# Reading a minibinder's interface with protein D2-like isoform X2

The starting design is a minibinder of 82 residues and three helices. It lays its second helix across a surface made mostly of target loops, with its third helix touching one edge. The target is protein D2-like isoform X2 from Ptychodera flava.

Target sequence: MSMRLRVMLLPLAILTVSASNCNICKSPGNVEFKLDDSSVTCGDQMEAAPGQPIVKMHSADKDKEYTLVMSDPDVPRPAFLHWLRADIPGSSLRGGDAEIGGSDINEFFYTPPNPLNGSGPQRYEFRIYEEPSGGTPSYSESGRGGFDVDDFESDNNLGDPVGTFCFIVER

Starting design: MSERLLKFFRKFLRLFDQFVKKARNAKSKEDLIKLLKDMNYFFIDELDRFIRENKDDKEERELLEQLFKEFEEYFEKLLEEQ

The predicted pose of the binder on its target:
């Protein structure tokens, strides 16, 4: 009788712990994503690779342009660059336009998540930057592997992201 | 089939053969998963680079996408057999 009461307290403490693998979600929820016509919450997990997201950021300045970076930090040579787009009009982000505008840097178009079945969950992190006046970001590497977001920020005089998001795919 | 695509296939098959040898010597399921991930992302990056450099041929793109799907299925079967 008394030993079973002690064991009950341990499971209760374990059940109260919940952690998100998307630490980037600590930023304010000023970015809204739609994946395949469904609104999603930062840190949501799914089994199917979504199509190109619809991205809305209410705080976007209509007179500014933005850079969007999508990367997966959970690859053996982190990070894997999934999308790199520049010159996004702030009006497109404010509206959540399906035609996001701007252009893909070096044709690093949206490449869907494709985690290997049975290899565990992987995070897909999004960072939105306000572009400095008179500058379109550039990227000198030819591949998607080994993307270093800090180097990209530094090389292009980008400050901290003004919008962040994340979702998880496990097949 | 273009000369570029043929060169890509030869590189791909050579690397795949090396990968299979390493996979057979994996010490644990965790090590096999790391190896499968490393090879999967290497192949995705090479396919993506080829597509971006040769974007003028839809038929070659579809052939490469089908090839990658077949190798992905093979990798998943290797993982299940452990």
């Amino acid at each position: 009788m008394s030993m079973r009461l002690r064991v009950m307290l341990l499971p209760l403490a374990i059940l109260t712990v919940s952690a998100s693998n998307c630490n980037i979600c600590k930023s304010p929820g000023n970015v809204e994503f739609k994946l395949d016509d469904s609104s999603v919450t930062c840190g949501d997990q799914m089994e199917a690779a979504p199509g190109q997201p619809i991205v809305k950021m209410h705080s976007a300045d209509k007179d500014k342009e933005y850079t969007l970076v999508m990367s997966d930090p959970d690859v053996p040579r982190p990070a894997f660059l999934h999308w790199l787009r520049a010159d996004i009009p702030g009006s497109s982000l404010r509206g959540g336009d399906a035609e996001i505008g701007g252009s893909d840097i070096n044709e690093f178009f949206y490449t869907p998540p494709n985690p290997l079945n049975g290899s565990g969950p992987q995070r897909y992190e999004f960072r939105i930057y306000e572009e400095p006046s008179g500058g379109t970001p550039s990227y000198s590497e030819s591949g998607r592997g080994g993307f270093d977001v800090d180097d990209f920020e530094s090389d292009n005089n980008l400050g901290d992201p003004v919008g962040t998001f994340c979702f998880i795919v496990e097949r | 089939m273009s000369e570029r695509l043929l060169k890509f296939f030869r590189k791909f098959l050579r690397l795949f053969d090396q990968f299979v040898k390493k996979a057979r010597n994996a010490k644990s399921k965790e090590d096999l998963i790391k190896l499968l991930k490393d090879m999967n992302y290497f192949f995705i990056d090479e396919l993506d680079r080829f597509i971006r450099e040769n974007k003028d041929d839809k038929e070659e793109r579809e052939l490469l996408e089908q090839l990658f799907k077949e190798f992905e299925e093979y990798f998943e079967k290797l993982l299940e057999e452990q």

All the complexes here are modelled, and the binding outcomes are predictions drawn from them, with nothing measured.

Along helix 2, binder K37 meets target P76 and S119, binder Y41, I44 and D45 surround target F80, and binder D48 pairs with target R144. Binder R52 and K55 reach target E107, while helix 3 touches the target's N114–N117 loop. Each mutant is compared with the baseline, the best design so far, and every mutation is in the binder.

## Helix 2 and its flanks

How do R49D, R52L, K55V and F75H alter recognition of the target?

Prediction: Recognition worsens sharply. The mutant finds no reliable pose. In the baseline, binder R52 lies against target E107, F108 and F109, and binder K55 forms a salt bridge with E107. Removing positive charge near this acid plausibly hurts, though four simultaneous changes leave the cause open.

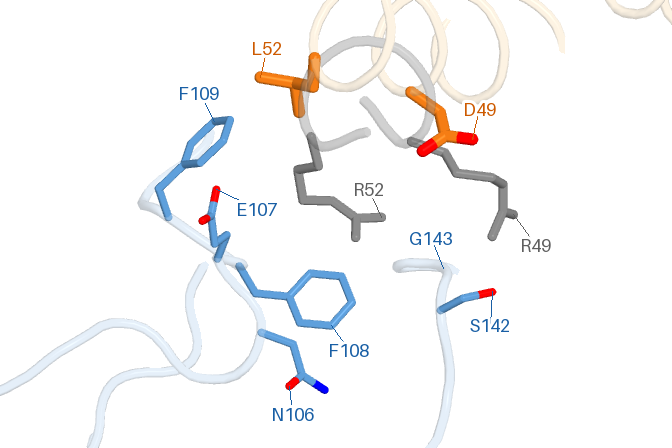
R52L and R49D overlaid on the baseline pose near target E107, F109 and S142, with old side chains gray, new ones orange and target residues blue. Each close-up shows one of several predicted models, with close polar atoms joined by dashes; the text counts only contacts that most of the models share.

Would E76A be expected to raise or lower binding?

Prediction: Neither, most likely. Alanine gives up a salt bridge with target R171 and a hydrogen bond to the backbone of target N117. These contacts appear dispensable here, but with no gain the baseline keeps E76.

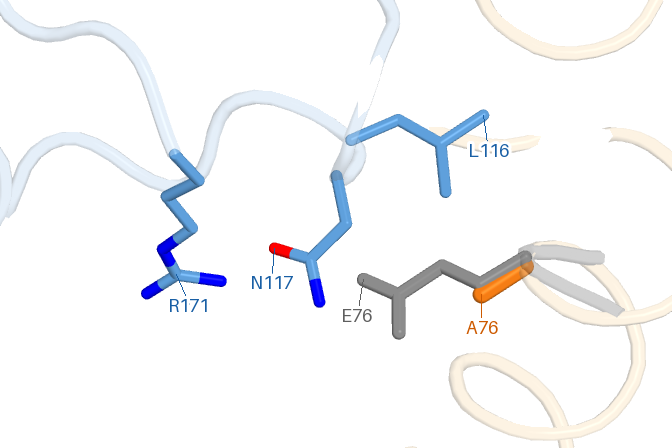
E76A beside target L116, N117 and R171.

Is binding gained or reduced with R49K?

Prediction: Neither; it is about the same. Arginine only grazes target S142 and G143, and lysine rests against S142 with the same charge. R49 stays.

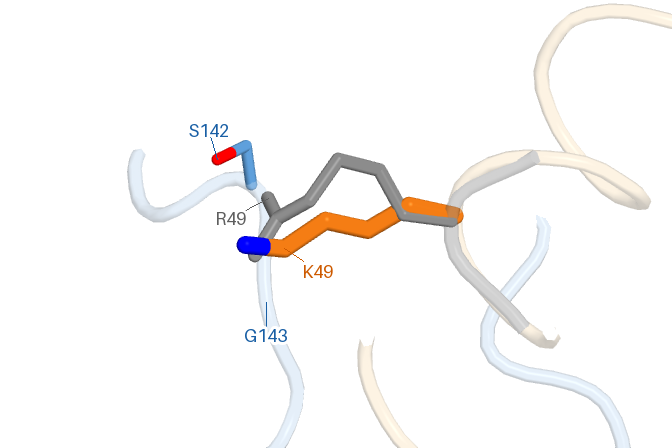
R49K beside target S142 and G143.

What, briefly, is the binding consequence of Y41F, I44V, D45P and R52L?

Prediction: Steep decline. No dependable complex emerges. Three mutations alter side chains around target F80, removing the tyrosine's hydrogen bonds to target D72 and Q122 and the aspartate's to the backbone of target R144 and G145. Proline may also distort helix 2.

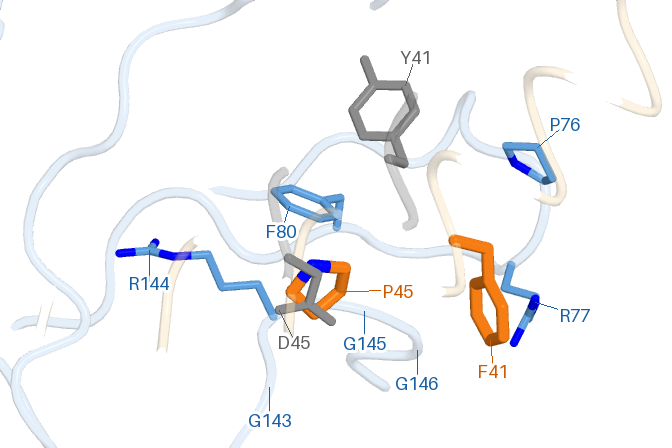
Y41F and D45P overlaid on the baseline pose near target F80, R144 and G145.

## Around target N114 and P76

What does F68Y do to recognition?

Prediction: Recognition improves. Both rings merely brush target N114, and binder E72 loses its hydrogen bond to that residue, so the contacts do not explain the gain. A hydroxyl may simply suit this polar edge. Y68 joins the baseline.

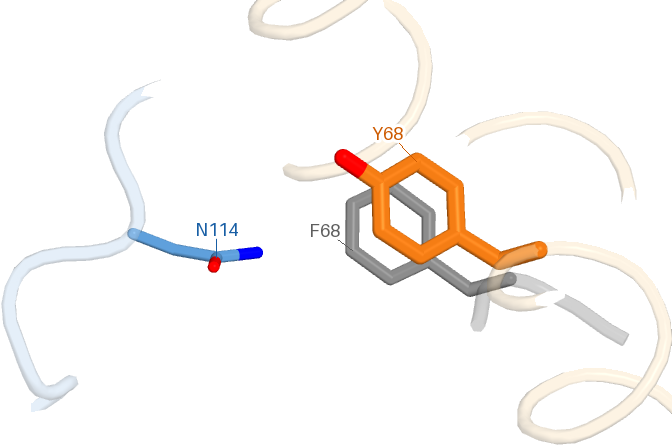
F68Y beside target N114.

Should I33T, N40F, R52Y and Y68S together raise or lower binding?

Prediction: Lower it greatly, most likely. The model cannot place this mutant with confidence. In the baseline, binder I33 rests on target S119, and binder N40 hydrogen-bonds to the backbone of target N114, which a phenylalanine side chain cannot do. R52 and the new tyrosine go too, so several losses may add up.

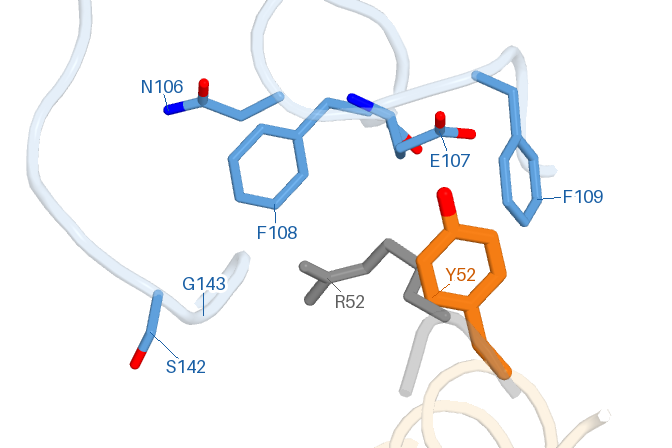
R52Y overlaid on the baseline pose near target E107, F108 and F109.

Do D38L, N40E, D48E and F75I gain or reduce binding?

Prediction: Much reduced. The pose is again uncertain. Leucine cannot keep binder D38's salt bridge with target R77, and glutamate replaces the neutral amide at binder position 40 with a charge. Either could matter, as could lengthening the acid that faces target R144.

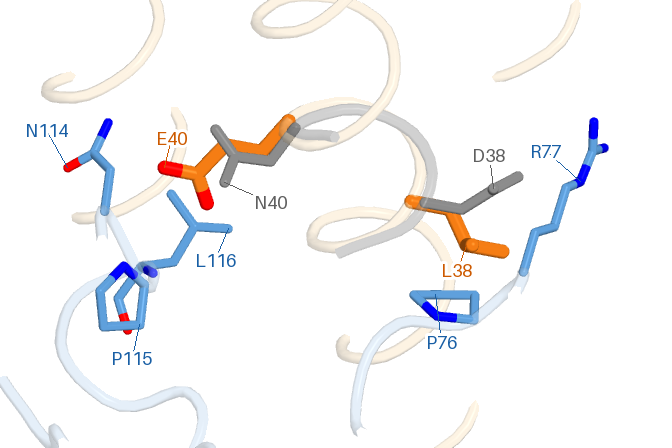
D38L and N40E overlaid on the baseline pose near target P76, R77, N114 and L116.

What follows for binding from K37R and I44M?

Prediction: Decline. Arginine leaves target P76 for P121 and Q122, keeping a bond to the S119 backbone, while methionine touches target N114 as well as F80. Meanwhile the links from binder D38 to target R77 and binder Y41 to target Q122 disappear. The longer side chains may disturb their neighbours.

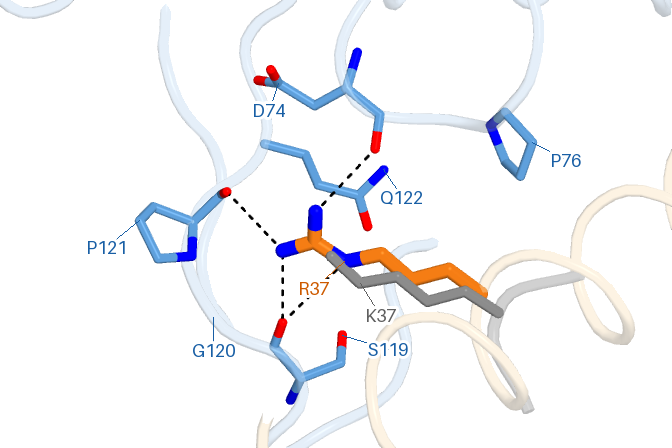
K37R among target P76, S119, P121 and Q122.

## Around target F80 and R144

How does recognition respond to D17K, K34I, Y41A and L64A?

Prediction: Recognition improves. Isoleucine settles on target P76, which lysine only grazed. Alanine at 41 still touches target F80 but gives up V75 and the hydrogen bond to Q122, and binder F42 now reaches target R77. Binder positions 17 and 64 make no lasting contact. Better nonpolar packing on the proline or relief of crowding could explain the gain, but neither is isolated. All four mutations carry forward.

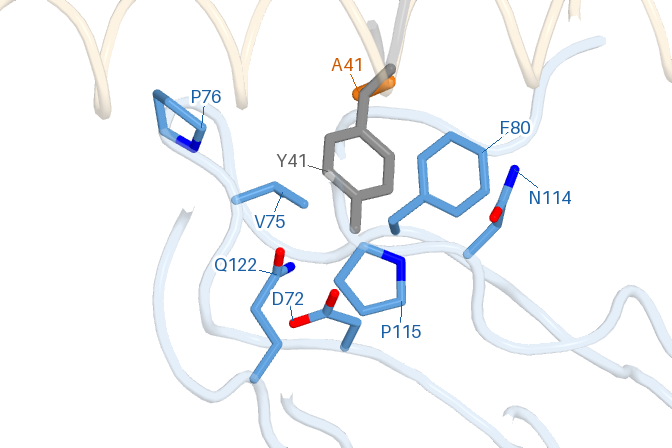
Y41A among target V75, F80 and Q122.

Are D38Q, D48Q, R52L and E76W likely to raise or lower binding?

Prediction: Lower it substantially. The three replaced acids lose their salt bridges to target R77, R144 and R171, and leucine keeps only target F109 of the arginine's partners. The binder shifts, pulling its I33 and K37 off target S119. Since E76A changes little in the starting design, the lost R171 bridge alone seems an unlikely cause.

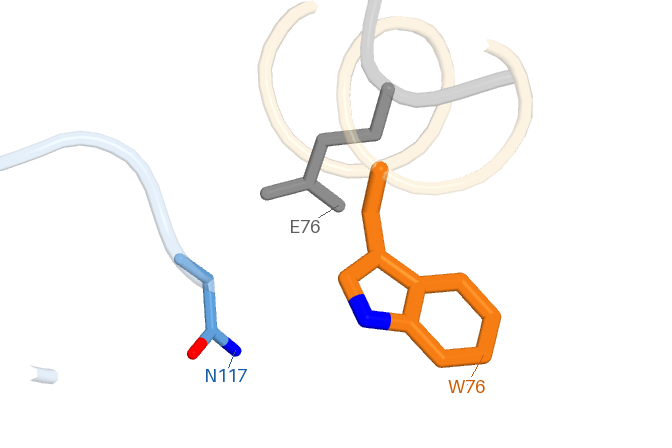
E76W beside target N117, with the old binder overlaid on the new pose.

Is binding gained or reduced with A41V and D48T?

Prediction: Gained. Valine covers both target V75 and F80, a nonpolar pair suited to a compact hydrophobic side chain. Threonine trades the salt bridge with target R144 for a hydrogen bond, and lies against target F109 and T111. Its mixed polar and nonpolar character seems to suit these neighbours. The two mutations share the credit and enter the baseline.

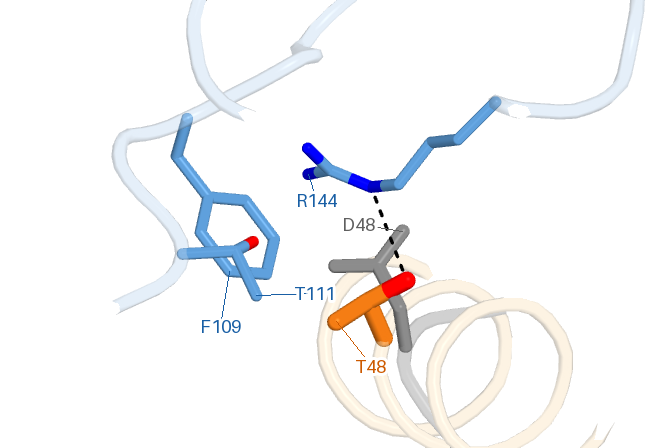
D48T among target F109, T111 and R144.

What verdict sums up binding with K37R, D38A, V41A and T48D?

Prediction: Decline. Arginine again leaves target P76, this time bonding to the backbone of target D74, S119 and P121, and alanine at 38 loses the bridge to target R77. The other two mutations undo the previous gain, which may be explanation enough. New hydrogen bonds and a restored bridge to target R144 do not compensate.

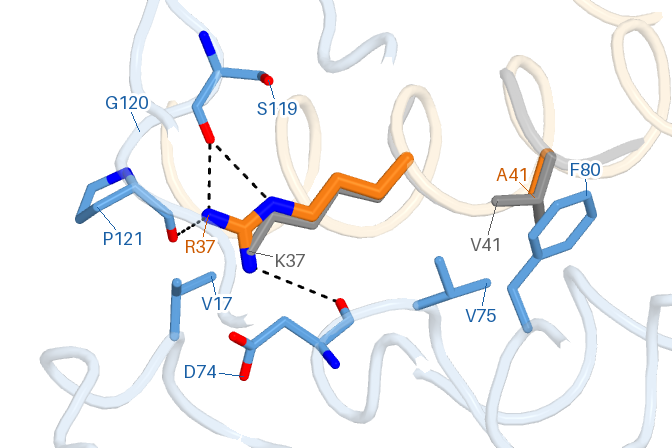
K37R and V41A near target D74, V75, F80 and S119, with the old binder overlaid on the new pose.

## Along the length of helix 2

How do V41D, R49K, R52N and K55L change recognition?

Prediction: Recognition worsens greatly. No convincing pose remains. Aspartate would put a charge against nonpolar target V75 and F80, and target E107 loses both its positive partners. Either change could be costly.

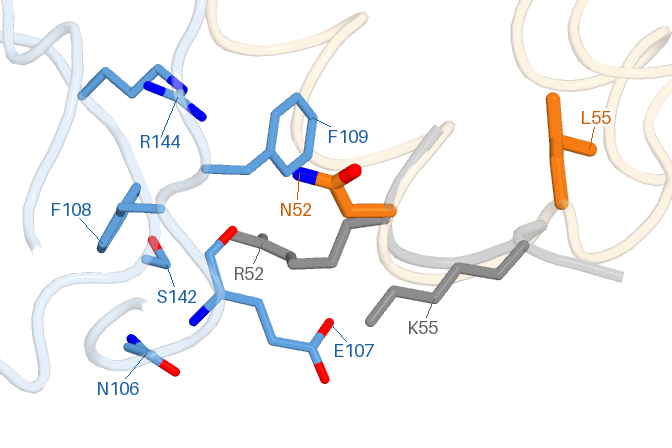
R52N and K55L overlaid on the baseline pose near target E107, F108 and F109.

Would K37L with E72Q be expected to raise or lower binding?

Prediction: Lower it considerably. The binder adopts a different pose, with leucine on target V75 and F80 where lysine lay on P76 and S119. Glutamine keeps the hydrogen bond to target N114 but loses the bridge to R171. The original pair may help hold the binder in register.

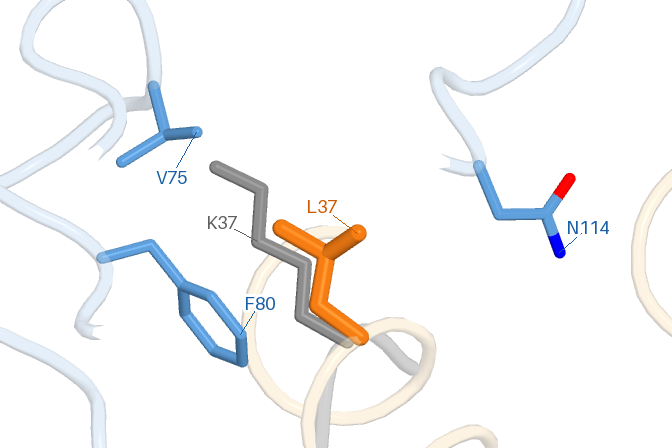
K37L near target V75, F80 and N114, with the old binder overlaid on the new pose.

Does T48R gain or reduce binding?

Prediction: Strongly reduced. This mutation alone leaves the binder without a trustworthy pose. Threonine fits among target F109, T111 and R144, where a long, positive side chain probably meets both crowding and repulsion from R144.

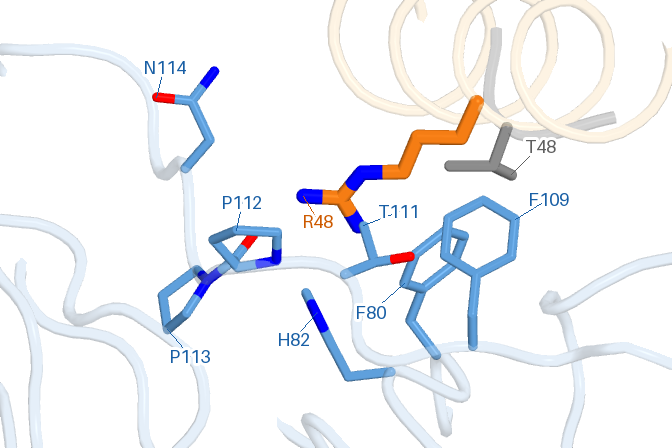
T48R overlaid on the baseline pose near target F80, F109 and T111.

In short, what do I44V, D45S, I51Y and K55E mean for binding?

Prediction: Large decline. Valine still touches target F80, but serine scarcely reaches it and loses the bond to the backbone of target R144. Tyrosine loses the isoleucine's contact with target F109, and glutamate cannot pair with target E107. Binder T48, R49 and E72 also lose hydrogen bonds, suggesting a widely loosened interface.

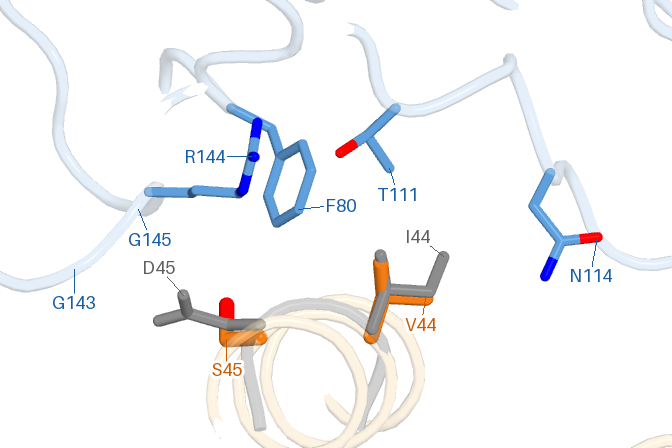
D45S and I44V near target F80, G143 and R144.

What happens to recognition with D45E and K77Q?

Prediction: Recognition worsens. Glutamate bonds to the backbone of target R144 and G145 but leaves F80, and binder R49 loses its bond to the target S142 backbone. Binder position 77 has no steady contact either way, so the longer acid is the likelier cause.

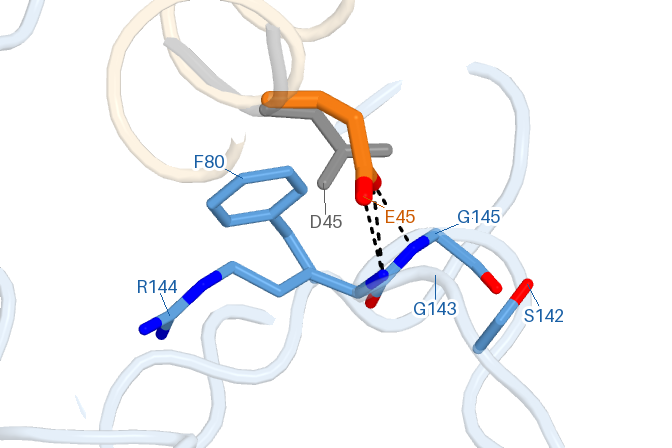
D45E near target F80, G143, R144 and G145.

Should N40D raise or lower binding?

Prediction: Lower it drastically, most likely. The complex can no longer be modelled with confidence. Asparagine rests on target L116 and hydrogen-bonds to the backbone of target N114. Aspartate is nearly the same shape, so the missing hydrogen-bond donor or the added charge is probably responsible.

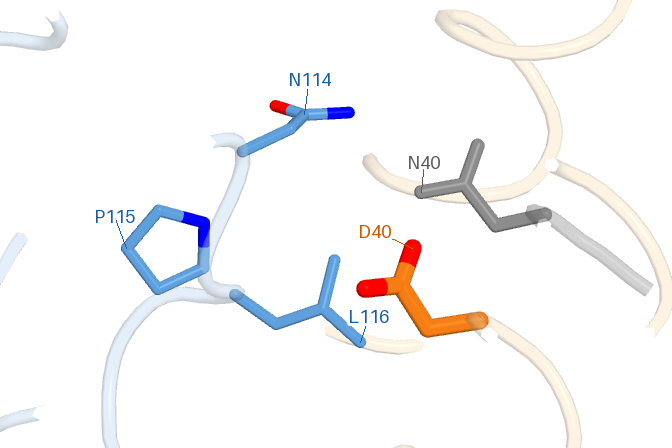
N40D overlaid on the baseline pose near target N114, P115 and L116.

## The whole interface

The best design carries D17K, K34I, Y41V, D48T, L64A and F68Y. It is predicted to bind far better than the start, through a confidently modelled interface in which binder Y68 now hydrogen-bonds to target N114.

Final design: MSERLLKFFRKFLRLFKQFVKKARNAKSKEDLIILLKDMNVFFIDELTRFIRENKDDKEERELAEQLYKEFEEYFEKLLEEQ

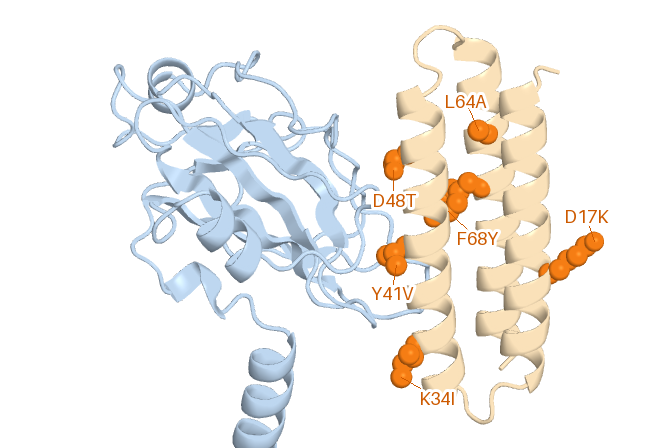
The final complex, with the target pale blue, the binder pale orange and side chains that differ from the start as orange spheres.

What does this target want? The predictions favor a helix 2 with compact nonpolar side chains: binder I34 on target P76, binder V41 and I44 on target F80, and binder I51 on target F109. Between them they favor short polar ones, with binder N40 bonding to the target N114 backbone and binder D45 and T48 meeting target R144. On helix 3, they prefer tyrosine to phenylalanine at 68.

Around this core, the favored design keeps binder K37 on target P76 and S119, pairs binder D38 and E72 with target R77 and R171, and sets binder R52 and K55 beside target E107. These are changed only in combination, so their individual worth is uncertain.

The clearest things to avoid are aspartate at binder position 40 and arginine at 48. With less certainty, the predictions also disfavor a charge at 41, replacing K37 or D45, and stripping the positive charge that faces target E107.